# Reshaping a nanobody against a Nitrobacter DUF3658 protein

The target was a DUF3658 domain-containing protein from Nitrobacter, possibly a single domain of it.

Target sequence: MITEANLQLEPHDDLNRIILSFVRSDWRKVAFVVGSVLHWYEDRQIKMDDQEIMKKILALIDTKKIESQGDILDWKRSEVRVVQSDS

Starting nanobody: QVQLQESGGGLVQTGGSLRLSCKASGRDFDDYSMAWSRQAPGKQREFVASIMALLGFTYYSGSVKGRFTVSRDNAKETVYLQMNDLKPEDSAVYYCAARRFFFSLRDLEYFDYWGRGTQVTVSS

Structure prediction before any mutation:
């Protein structure tokens, strides 16, 4: 039986999942999330840069998968977390 | 603005060790990823090692992995390169570089601030 196990993964196809693996229920600095995701790709020798990562973080905020506080472009001070279900 | 000063270079025999230091002057040293590069006469500058801001992950070129160690002391605003098992091909001017946050930790094009370099000479 032939499987699709040898499909080539594109970095963007998994990027959402990788970003979400570093975002938690407590607030995390954007710089820490971006750096952690970049290291994940560097450790696996997959080309990635922080601009690509930041584009995806902004999309996750826009689609309400994660939430932010502070000026999102100020990575040291702004933060993200998993959207809380408290209504 | 960040200014960088390397020290610790010198003449050493094959198999010997040296420790380079790079003192940064400026604010917010913790925010800077730091790198070491080197350039031998007649060769292009090459990446040696780097250490990521904030998270402290380290990266090495294949030619130095296992022999060199990069580390940092944020309280002293200093990055170090411990060089062990030195070989004649390690002879070069070693440069310290800095970049705020991340971009790329192996591509020297993305480092904005550079020191003046320190000579390392490894004799046979």
């Amino acid at each position: 039986m032939i499987t699709e196990a040898n499909l080539q993964l594109e970095p963007h196809d998994d990027l959402n999942r990788i970003i979400l693996s570093f975002v938690r229920s407590d607030w995390r600095k954007v710089a820490f999330v971006v750096g952690s995701v970049l290291h994940w790709y560097e450790d696996r020798q997959i080309k990635m840069d922080d601009q690509e990562i930041m584009k995806k973080i902004l999309a996750l905020i826009d689609t309400k998968k994660i939430e932010s506080q502070g000026d999102i472009l100020d990575w040291k001070r702004s933060e993200v977390r998993v959207v809380q279900s408290d209504s | 603005q960040v200014q960088l000063q390397e020290s610790g270079g010198g003449l050493v025999q094959t198999g010997g060790s040296l420790r380079l230091s790079c003192k940064a002057s400026g604010r917010d040293f913790d925010d800077y990823s730091m790198a070491w590069s080197r350039q031998a006469p007649g060769k292009q500058r090459e990446f040696v090692a780097s250490i990521m801001a904030l998270l402290g992950f380290t990266y090495y070129s294949g030619s130095v992995k296992g022999r060199f160690t990069v580390s940092r002391d944020n309280a002293k605003e200093t990055v170090y390169l411990q060089m062990n098992d030195l070989k004649p091909e390690d002879s070069a001017v070693y440069y310290c570089a800095a970049r705020r946050f991340f971009f790329s930790l192996r591509d020297l094009e993305y480092f904005d601030y550079w020191g003046r370099g320190t000579q390392v000479t490894v004799s046979s």

The site centered on a largely nonpolar helical face of the target (Ala31, Phe32, Val34, Gly35, Leu38), bordered by His39, Glu42, Asp50, Trp75 and Lys76. Every structure and binding effect described here was a computational prediction, not a measurement. Numbering is sequential along each chain, and all mutations were made in the working design, the best nanobody so far.

## Trial 1: Asp31Glu, Phe57Val

Asp31 in CDR1 formed a salt bridge with target Lys76, and Phe57 in CDR2 rested against target His39. For Asp31Glu with Phe57Val, the predicted binding verdict was unfavorable. The variant could not be placed reliably, leaving either mutation suspect.

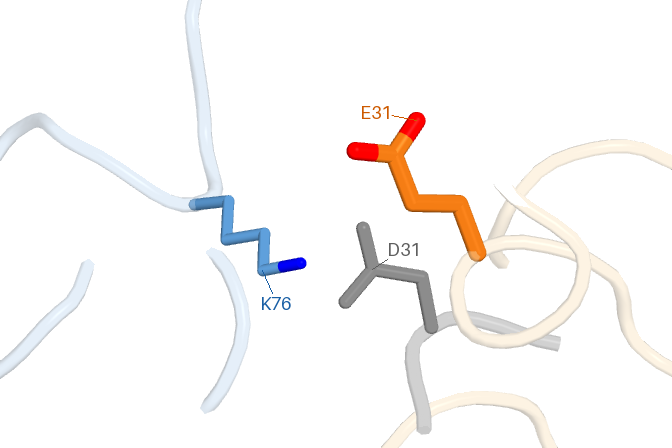
Asp31Glu beside target Lys76, with the old side chain gray, the new one orange and the target blue. Throughout, dashed lines are the polar contacts of just the one model drawn; the description keeps to bonds found in a majority of the models.

## Trial 2: Asp28Ile, Phe101Tyr, Leu105Ile

In CDR3, Phe101 lay against target Trp75 and Lys76, and Leu105 grazed target Leu38 and Glu42; Asp28 in CDR1 had no lasting contact. The computed effect on binding was unfavorable. No dependable pose emerged to explain why.

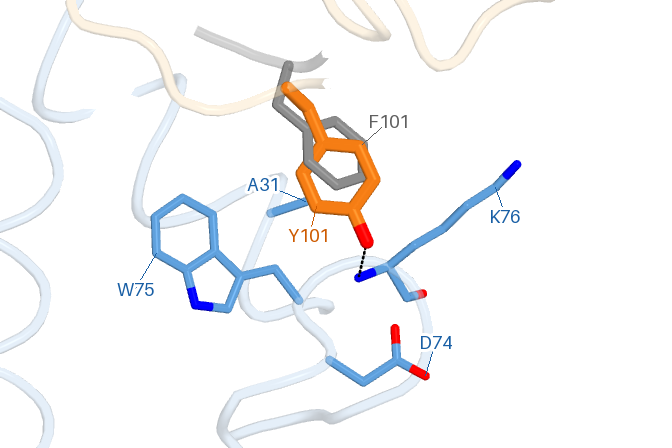
Phe101Tyr near target Trp75 and Lys76.

## Trial 3: Phe57Gly, Phe101Met

These mutations removed the rings that met target His39, Trp75 and Lys76. The target was predicted to find this nanobody a much looser partner. Its placement was uncertain, though lost aromatic packing was a plausible cause.

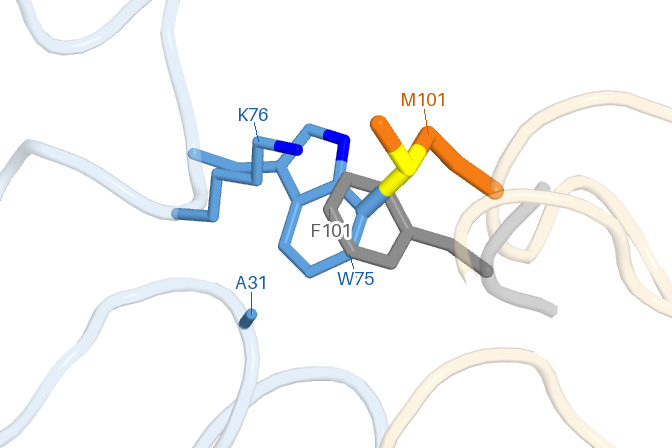
Phe101Met near target Ala31, Trp75 and Lys76.

## Trial 4: Asp28Ser, Phe102Leu, Phe103Tyr

In CDR3, Phe102 covered target Ala31, Val34, Gly35 and Leu38, while Phe103 leaned on target Asp50 and hydrogen-bonded to it through its backbone. Asp28 lacked a steady partner. Modelled affinity sank below the working design's, with no clear pose to show why.

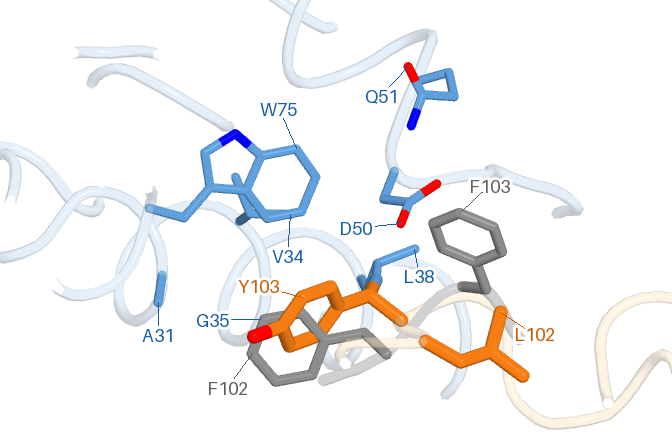
Phe102Leu and Phe103Tyr near target Val34, Leu38 and Asp50.

## Trial 5: Asp31Ser, Phe102Arg

This pair removed the acid facing target Lys76 and replaced the ring on the target helix with a charge. Predicted binding deteriorated sharply. The geometry was unresolved, but arginine probably suited that nonpolar surface poorly. The starting nanobody remained the working design.

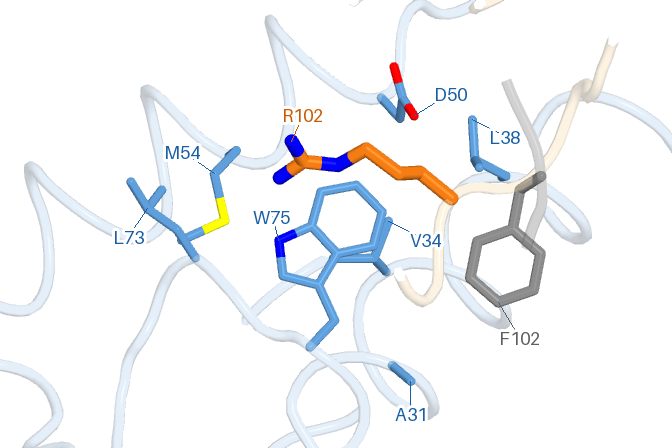
Phe102Arg near target Val34, Leu38, Asp50 and Trp75.

## Trial 6: Leu105Met, Tyr110Lys

Leu105 only brushed target Leu38 and Glu42, and Tyr110, also in CDR3, made no stable contact. The computed verdict on binding was favorable, and both mutations were kept.

Met105 packed against target Glu42 and hydrogen-bonded to it through its backbone, while binder Arg106 gained a hydrogen bond to that glutamate's backbone. Lys110 found no partner. Unbranched methionine may have let the loop settle closer, though neither mutation was tested alone.

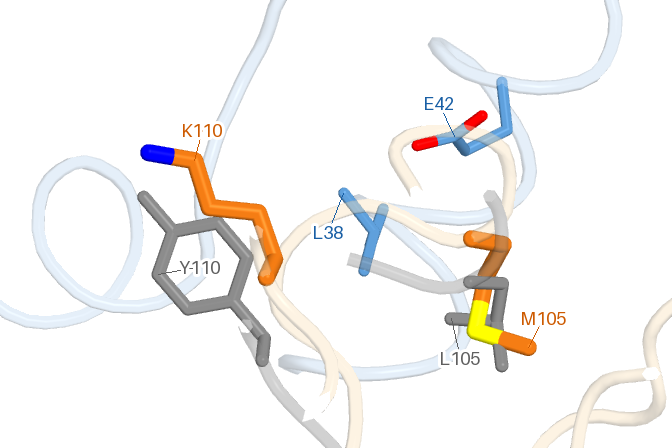
Leu105Met and Tyr110Lys, with target Leu38 and Glu42.

## Trial 7: Leu54Trp, Phe102Met, Ser104Gly

Leu54 in CDR2 skimmed target Ala31, Phe102 covered the target helix and now Trp75, and Ser104 in CDR3 grazed target Glu42. The predicted effect on binding was unfavorable. Trp54 reached target Ala31 and Lys76, but Met102 held only target Trp75, and Gly104 had no steady contact. Uncovering the helix probably outweighed the gain.

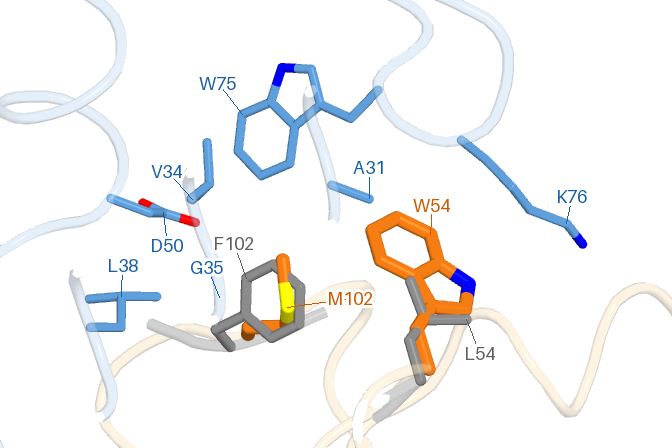
Phe102Met and Leu54Trp near target Ala31, Trp75 and Lys76.

## Trial 8: Arg100Glu, Phe102Met, Phe103Pro

Arg100 in CDR3 had no regular partner, Phe102 sat on the target helix and Trp75, and Phe103 met target Asp49 and Asp50. These mutations were predicted to make a much tighter partner, and all were carried forward.

Met102 packed against target Val34, Gly35, Leu38 and Asp50, its backbone hydrogen-bonding to that aspartate's backbone and side chain. Glu100 and Pro103 made only glancing contacts. Binder Arg99 and Asp107 gained salt bridges to target Asp50 and Lys47, respectively, and Met105 reached target Leu38. Since methionine had sat differently in trial 7, its new neighbors, perhaps the rigid proline, probably helped position it.

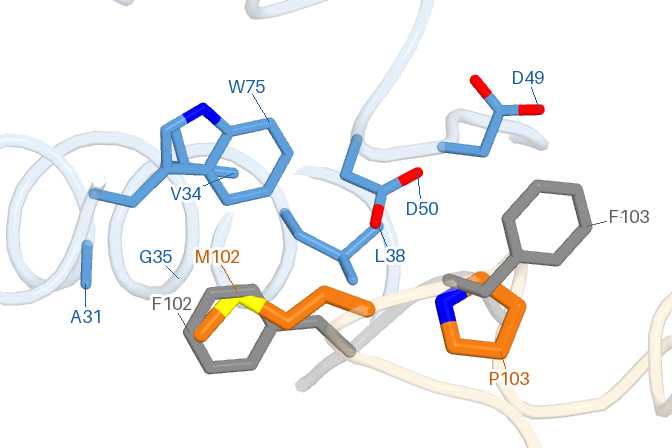
Phe102Met and Phe103Pro near target Val34, Leu38 and Asp50.

## Trial 9: Met102Phe, Pro103Gly

Met102 linked the target helix and Asp50, while Pro103 lightly touched target Leu38, Glu42 and Met48 through Asp50. Predicted affinity fell far below the working design's. Phe102 covered the helix without the Asp50 hydrogen bonds, and binder Met52 and Met105 lost target Leu38. A bulky ring beside flexible glycine may have unsettled the loop.

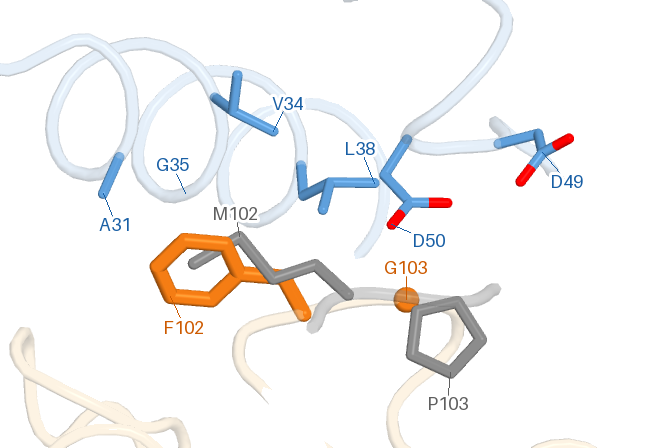
Met102Phe and Pro103Gly near target Val34, Leu38 and Asp50.

## Trial 10: Met102His, Met105Arg

Polar side chains replaced methionines that together covered target Val34, Gly35, Leu38, Glu42 and Asp50. Modelled binding deteriorated greatly. No trustworthy pose resulted, so lost hydrophobic packing was only a likely explanation.

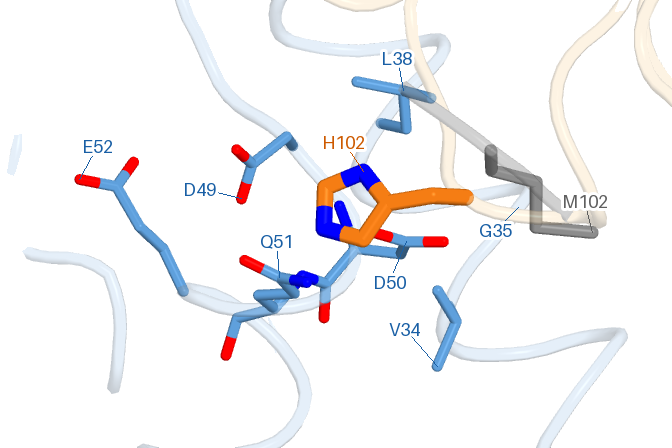
Met102His, laid onto the earlier design's pose, near target Val34, Leu38 and Asp50.

## Trial 11: Leu54Trp, Phe101Gly, Ser104Gly

Leu54 now rested on target Lys76 and Phe101 on target Trp75, while Ser104 brushed target Glu42 and Lys47 through Asp49. The predicted binding verdict was favorable, and these mutations joined the working design.

Trp54 spanned target Ala31, Trp75 and Lys76, Gly101 grazed target Asp50, and Gly104 hydrogen-bonded to target Met48, backbone to backbone. Met102 gained target Trp75, although it and Met105 lost target Leu38, and binder Met52 lost target His39. The indole plausibly took over from the departed phenyl ring, while Gly104 let the backbones approach.

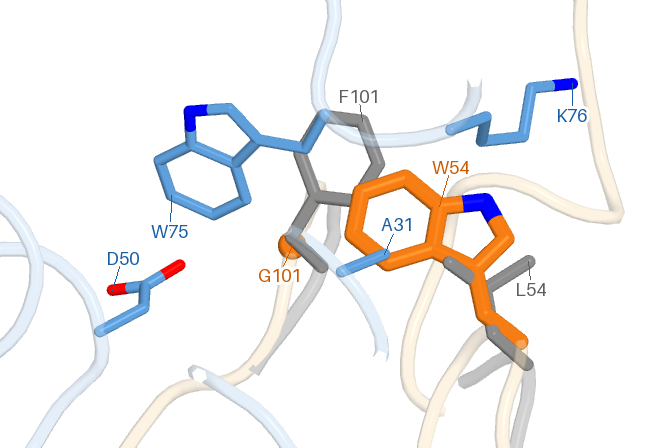
Leu54Trp and Phe101Gly near target Ala31, Trp75 and Lys76.

## Trial 12: Trp54Asp, Gly101Tyr

Trp54 covered target Ala31, Trp75 and Lys76, whereas Gly101 hardly reached target Asp50. The computed effect on binding was strongly unfavorable. Asp54 merely grazed target Ala31, and Tyr101 met target Trp75, while Met102 lost that residue and target Val34. Tyrosine apparently could not replace the indole and may have displaced the methionine.

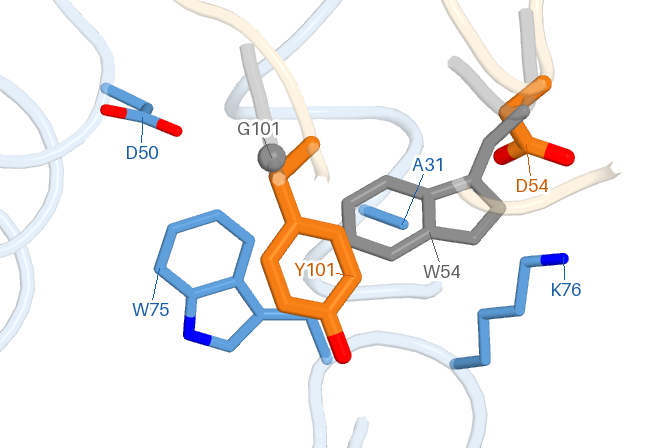
Trp54Asp and Gly101Tyr near target Ala31, Trp75 and Lys76.

## Trial 13: Tyr59Val, Met102Lys, Met105His

Tyr59 in CDR2 hydrogen-bonded to target His39 and, like Met105, lay against target Glu42; Met102 occupied the nonpolar patch. The target was expected to find this variant a far looser partner. It had no convincing placement, though burying lysine was probably costly.

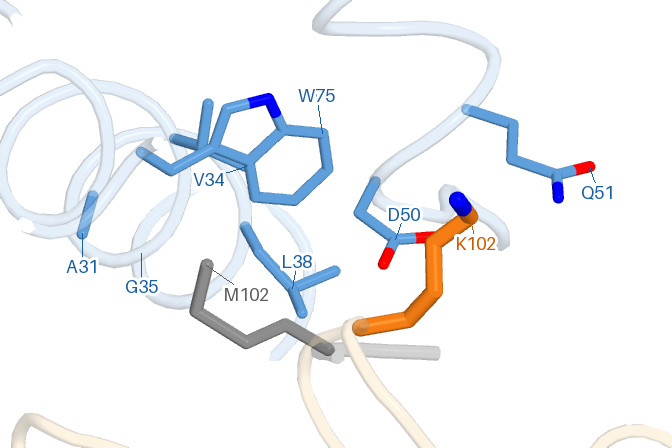
Met102Lys, laid onto the earlier design's pose, near target Val34, Asp50 and Trp75.

## Trial 14: Leu55Ser, Phe57Thr, Met105Leu

Leu55 in CDR2 covered target Phe32 and Gly35, Phe57 met target His39, and Met105 held target Glu42. Computed affinity dropped far below the working design's. The pose was uncertain, but small polar residues presumably covered the helix poorly.

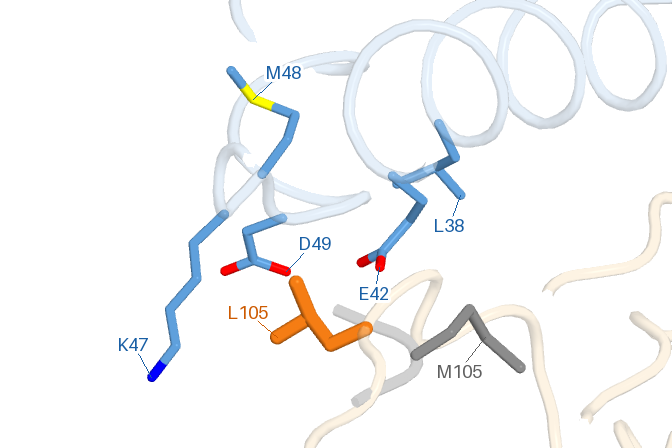
Met105Leu near target Leu38, Glu42 and Met48.

## Trial 15: Met102Phe, Pro103Gly

This pair returned with Met102 now touching target Trp75 as well as Val34, Gly35 and Asp50, and Pro103 still skimming the surface. Predicted binding deteriorated severely. Phe102 packed against the helix and Trp75, but the Asp50 hydrogen bonds vanished, along with binder Arg99's salt bridge. Nonpolar packing alone seemed insufficient.

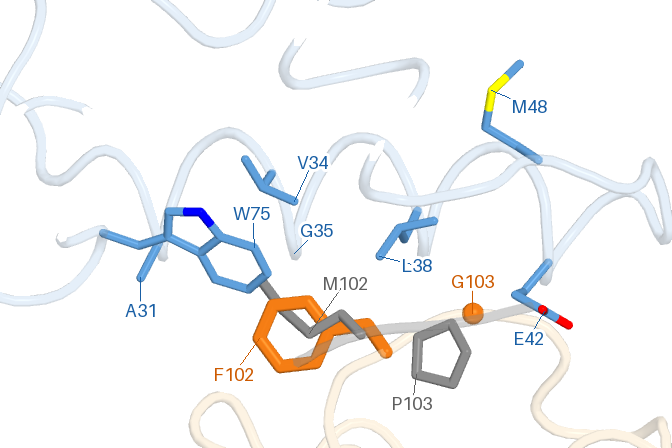
Met102Phe and Pro103Gly near target Val34, Leu38 and Trp75.

## Trial 16: Leu55Phe, Tyr59Ser, Met102Asn

Leu55 and Met102 flanked target Gly35, and Tyr59 engaged target His39 and Glu42. The modelled binding verdict was strongly unfavorable. Without a reliable structure, the cost could not be apportioned.

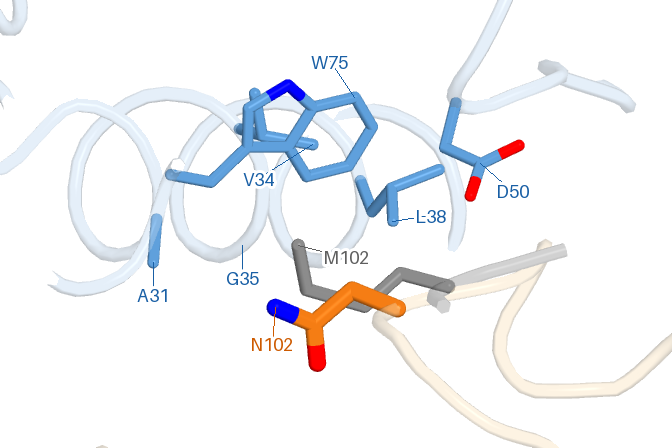
Met102Asn near target Val34, Asp50 and Trp75.

## Trial 17: Trp54Glu, Leu55Ile, Glu100Asn

Trp54 lay across target Ala31, Trp75 and Lys76, Leu55 met target Phe32 and Gly35, and Glu100 brushed target Asp50. The predicted effect on binding was unfavorable. Ile55 and Asn100 preserved their predecessors' contacts, but Glu54 lost target Trp75, the likeliest cause.

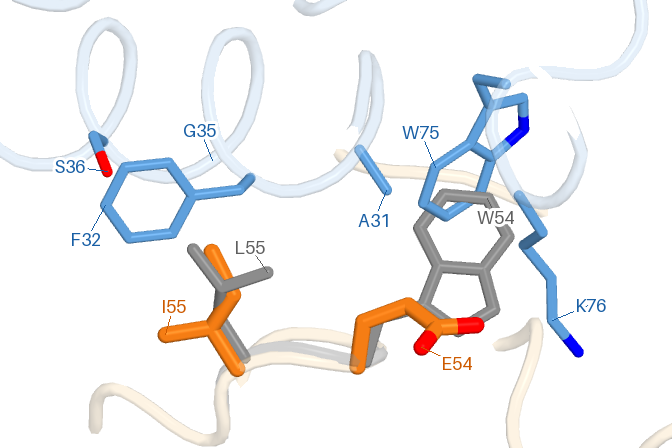
Leu55Ile and Trp54Glu near target Phe32, Trp75 and Lys76.

## Trial 18: Tyr59His, Glu100Asn, Met102Glu

Tyr59 held target His39 and Glu42, while Glu100 grazed target Asp50 and Met102 hydrogen-bonded to it. Expected affinity sank far below the working design's. No credible pose emerged, though Glu102 may have been repelled by target Asp50.

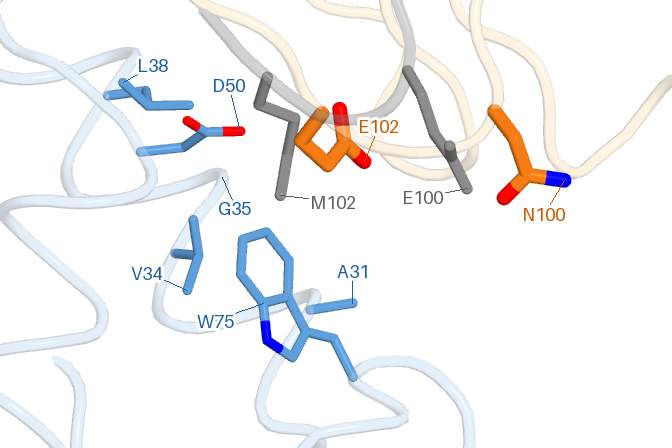
Met102Glu and Glu100Asn near target Val34, Asp50 and Trp75.

## The final design

The best design came from trial 11 and was predicted to bind far better than the start, with a confidently modelled interface. It carried Leu54Trp, Arg100Glu, Phe101Gly, Phe102Met, Phe103Pro, Ser104Gly, Leu105Met and Tyr110Lys.

Final sequence: QVQLQESGGGLVQTGGSLRLSCKASGRDFDDYSMAWSRQAPGKQREFVASIMAWLGFTYYSGSVKGRFTVSRDNAKETVYLQMNDLKPEDSAVYYCAAREGMPGMRDLEKFDYWGRGTQVTVSS

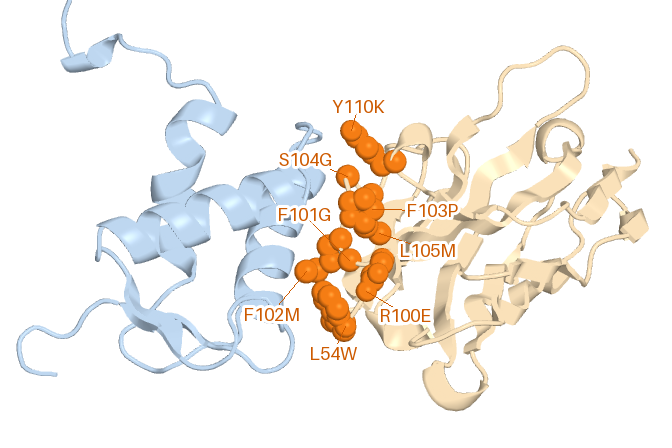
The final complex, target pale blue and binder pale orange, with side chains that differ from the start as orange spheres.

## What this target wants

The predictions favored a CDR3 that combined nonpolar packing with backbone hydrogen bonds: Met102 on target Val34, Gly35, Trp75 and Asp50, Gly104 against target Met48, and Met105 on target Glu42. Binder Asp31, Arg99 and Arg106 added salt bridges to target Lys76, Asp50 and Glu42, respectively. In CDR2, they favored tryptophan at 54 against target Trp75, with hydrophobic Met52 and Leu55 and aromatic Phe57 and Tyr59 along the helix.

They disfavored variants with polar or charged residues at 102, acids at 54, smaller side chains at 57 or 59, or phenylalanine and glycine replacing Met102 and Pro103. Because mutations always came in groups, these preferences belonged to combinations: everything rejected in trial 7 ended up in the final design, alongside Glu100, Gly101 and Pro103.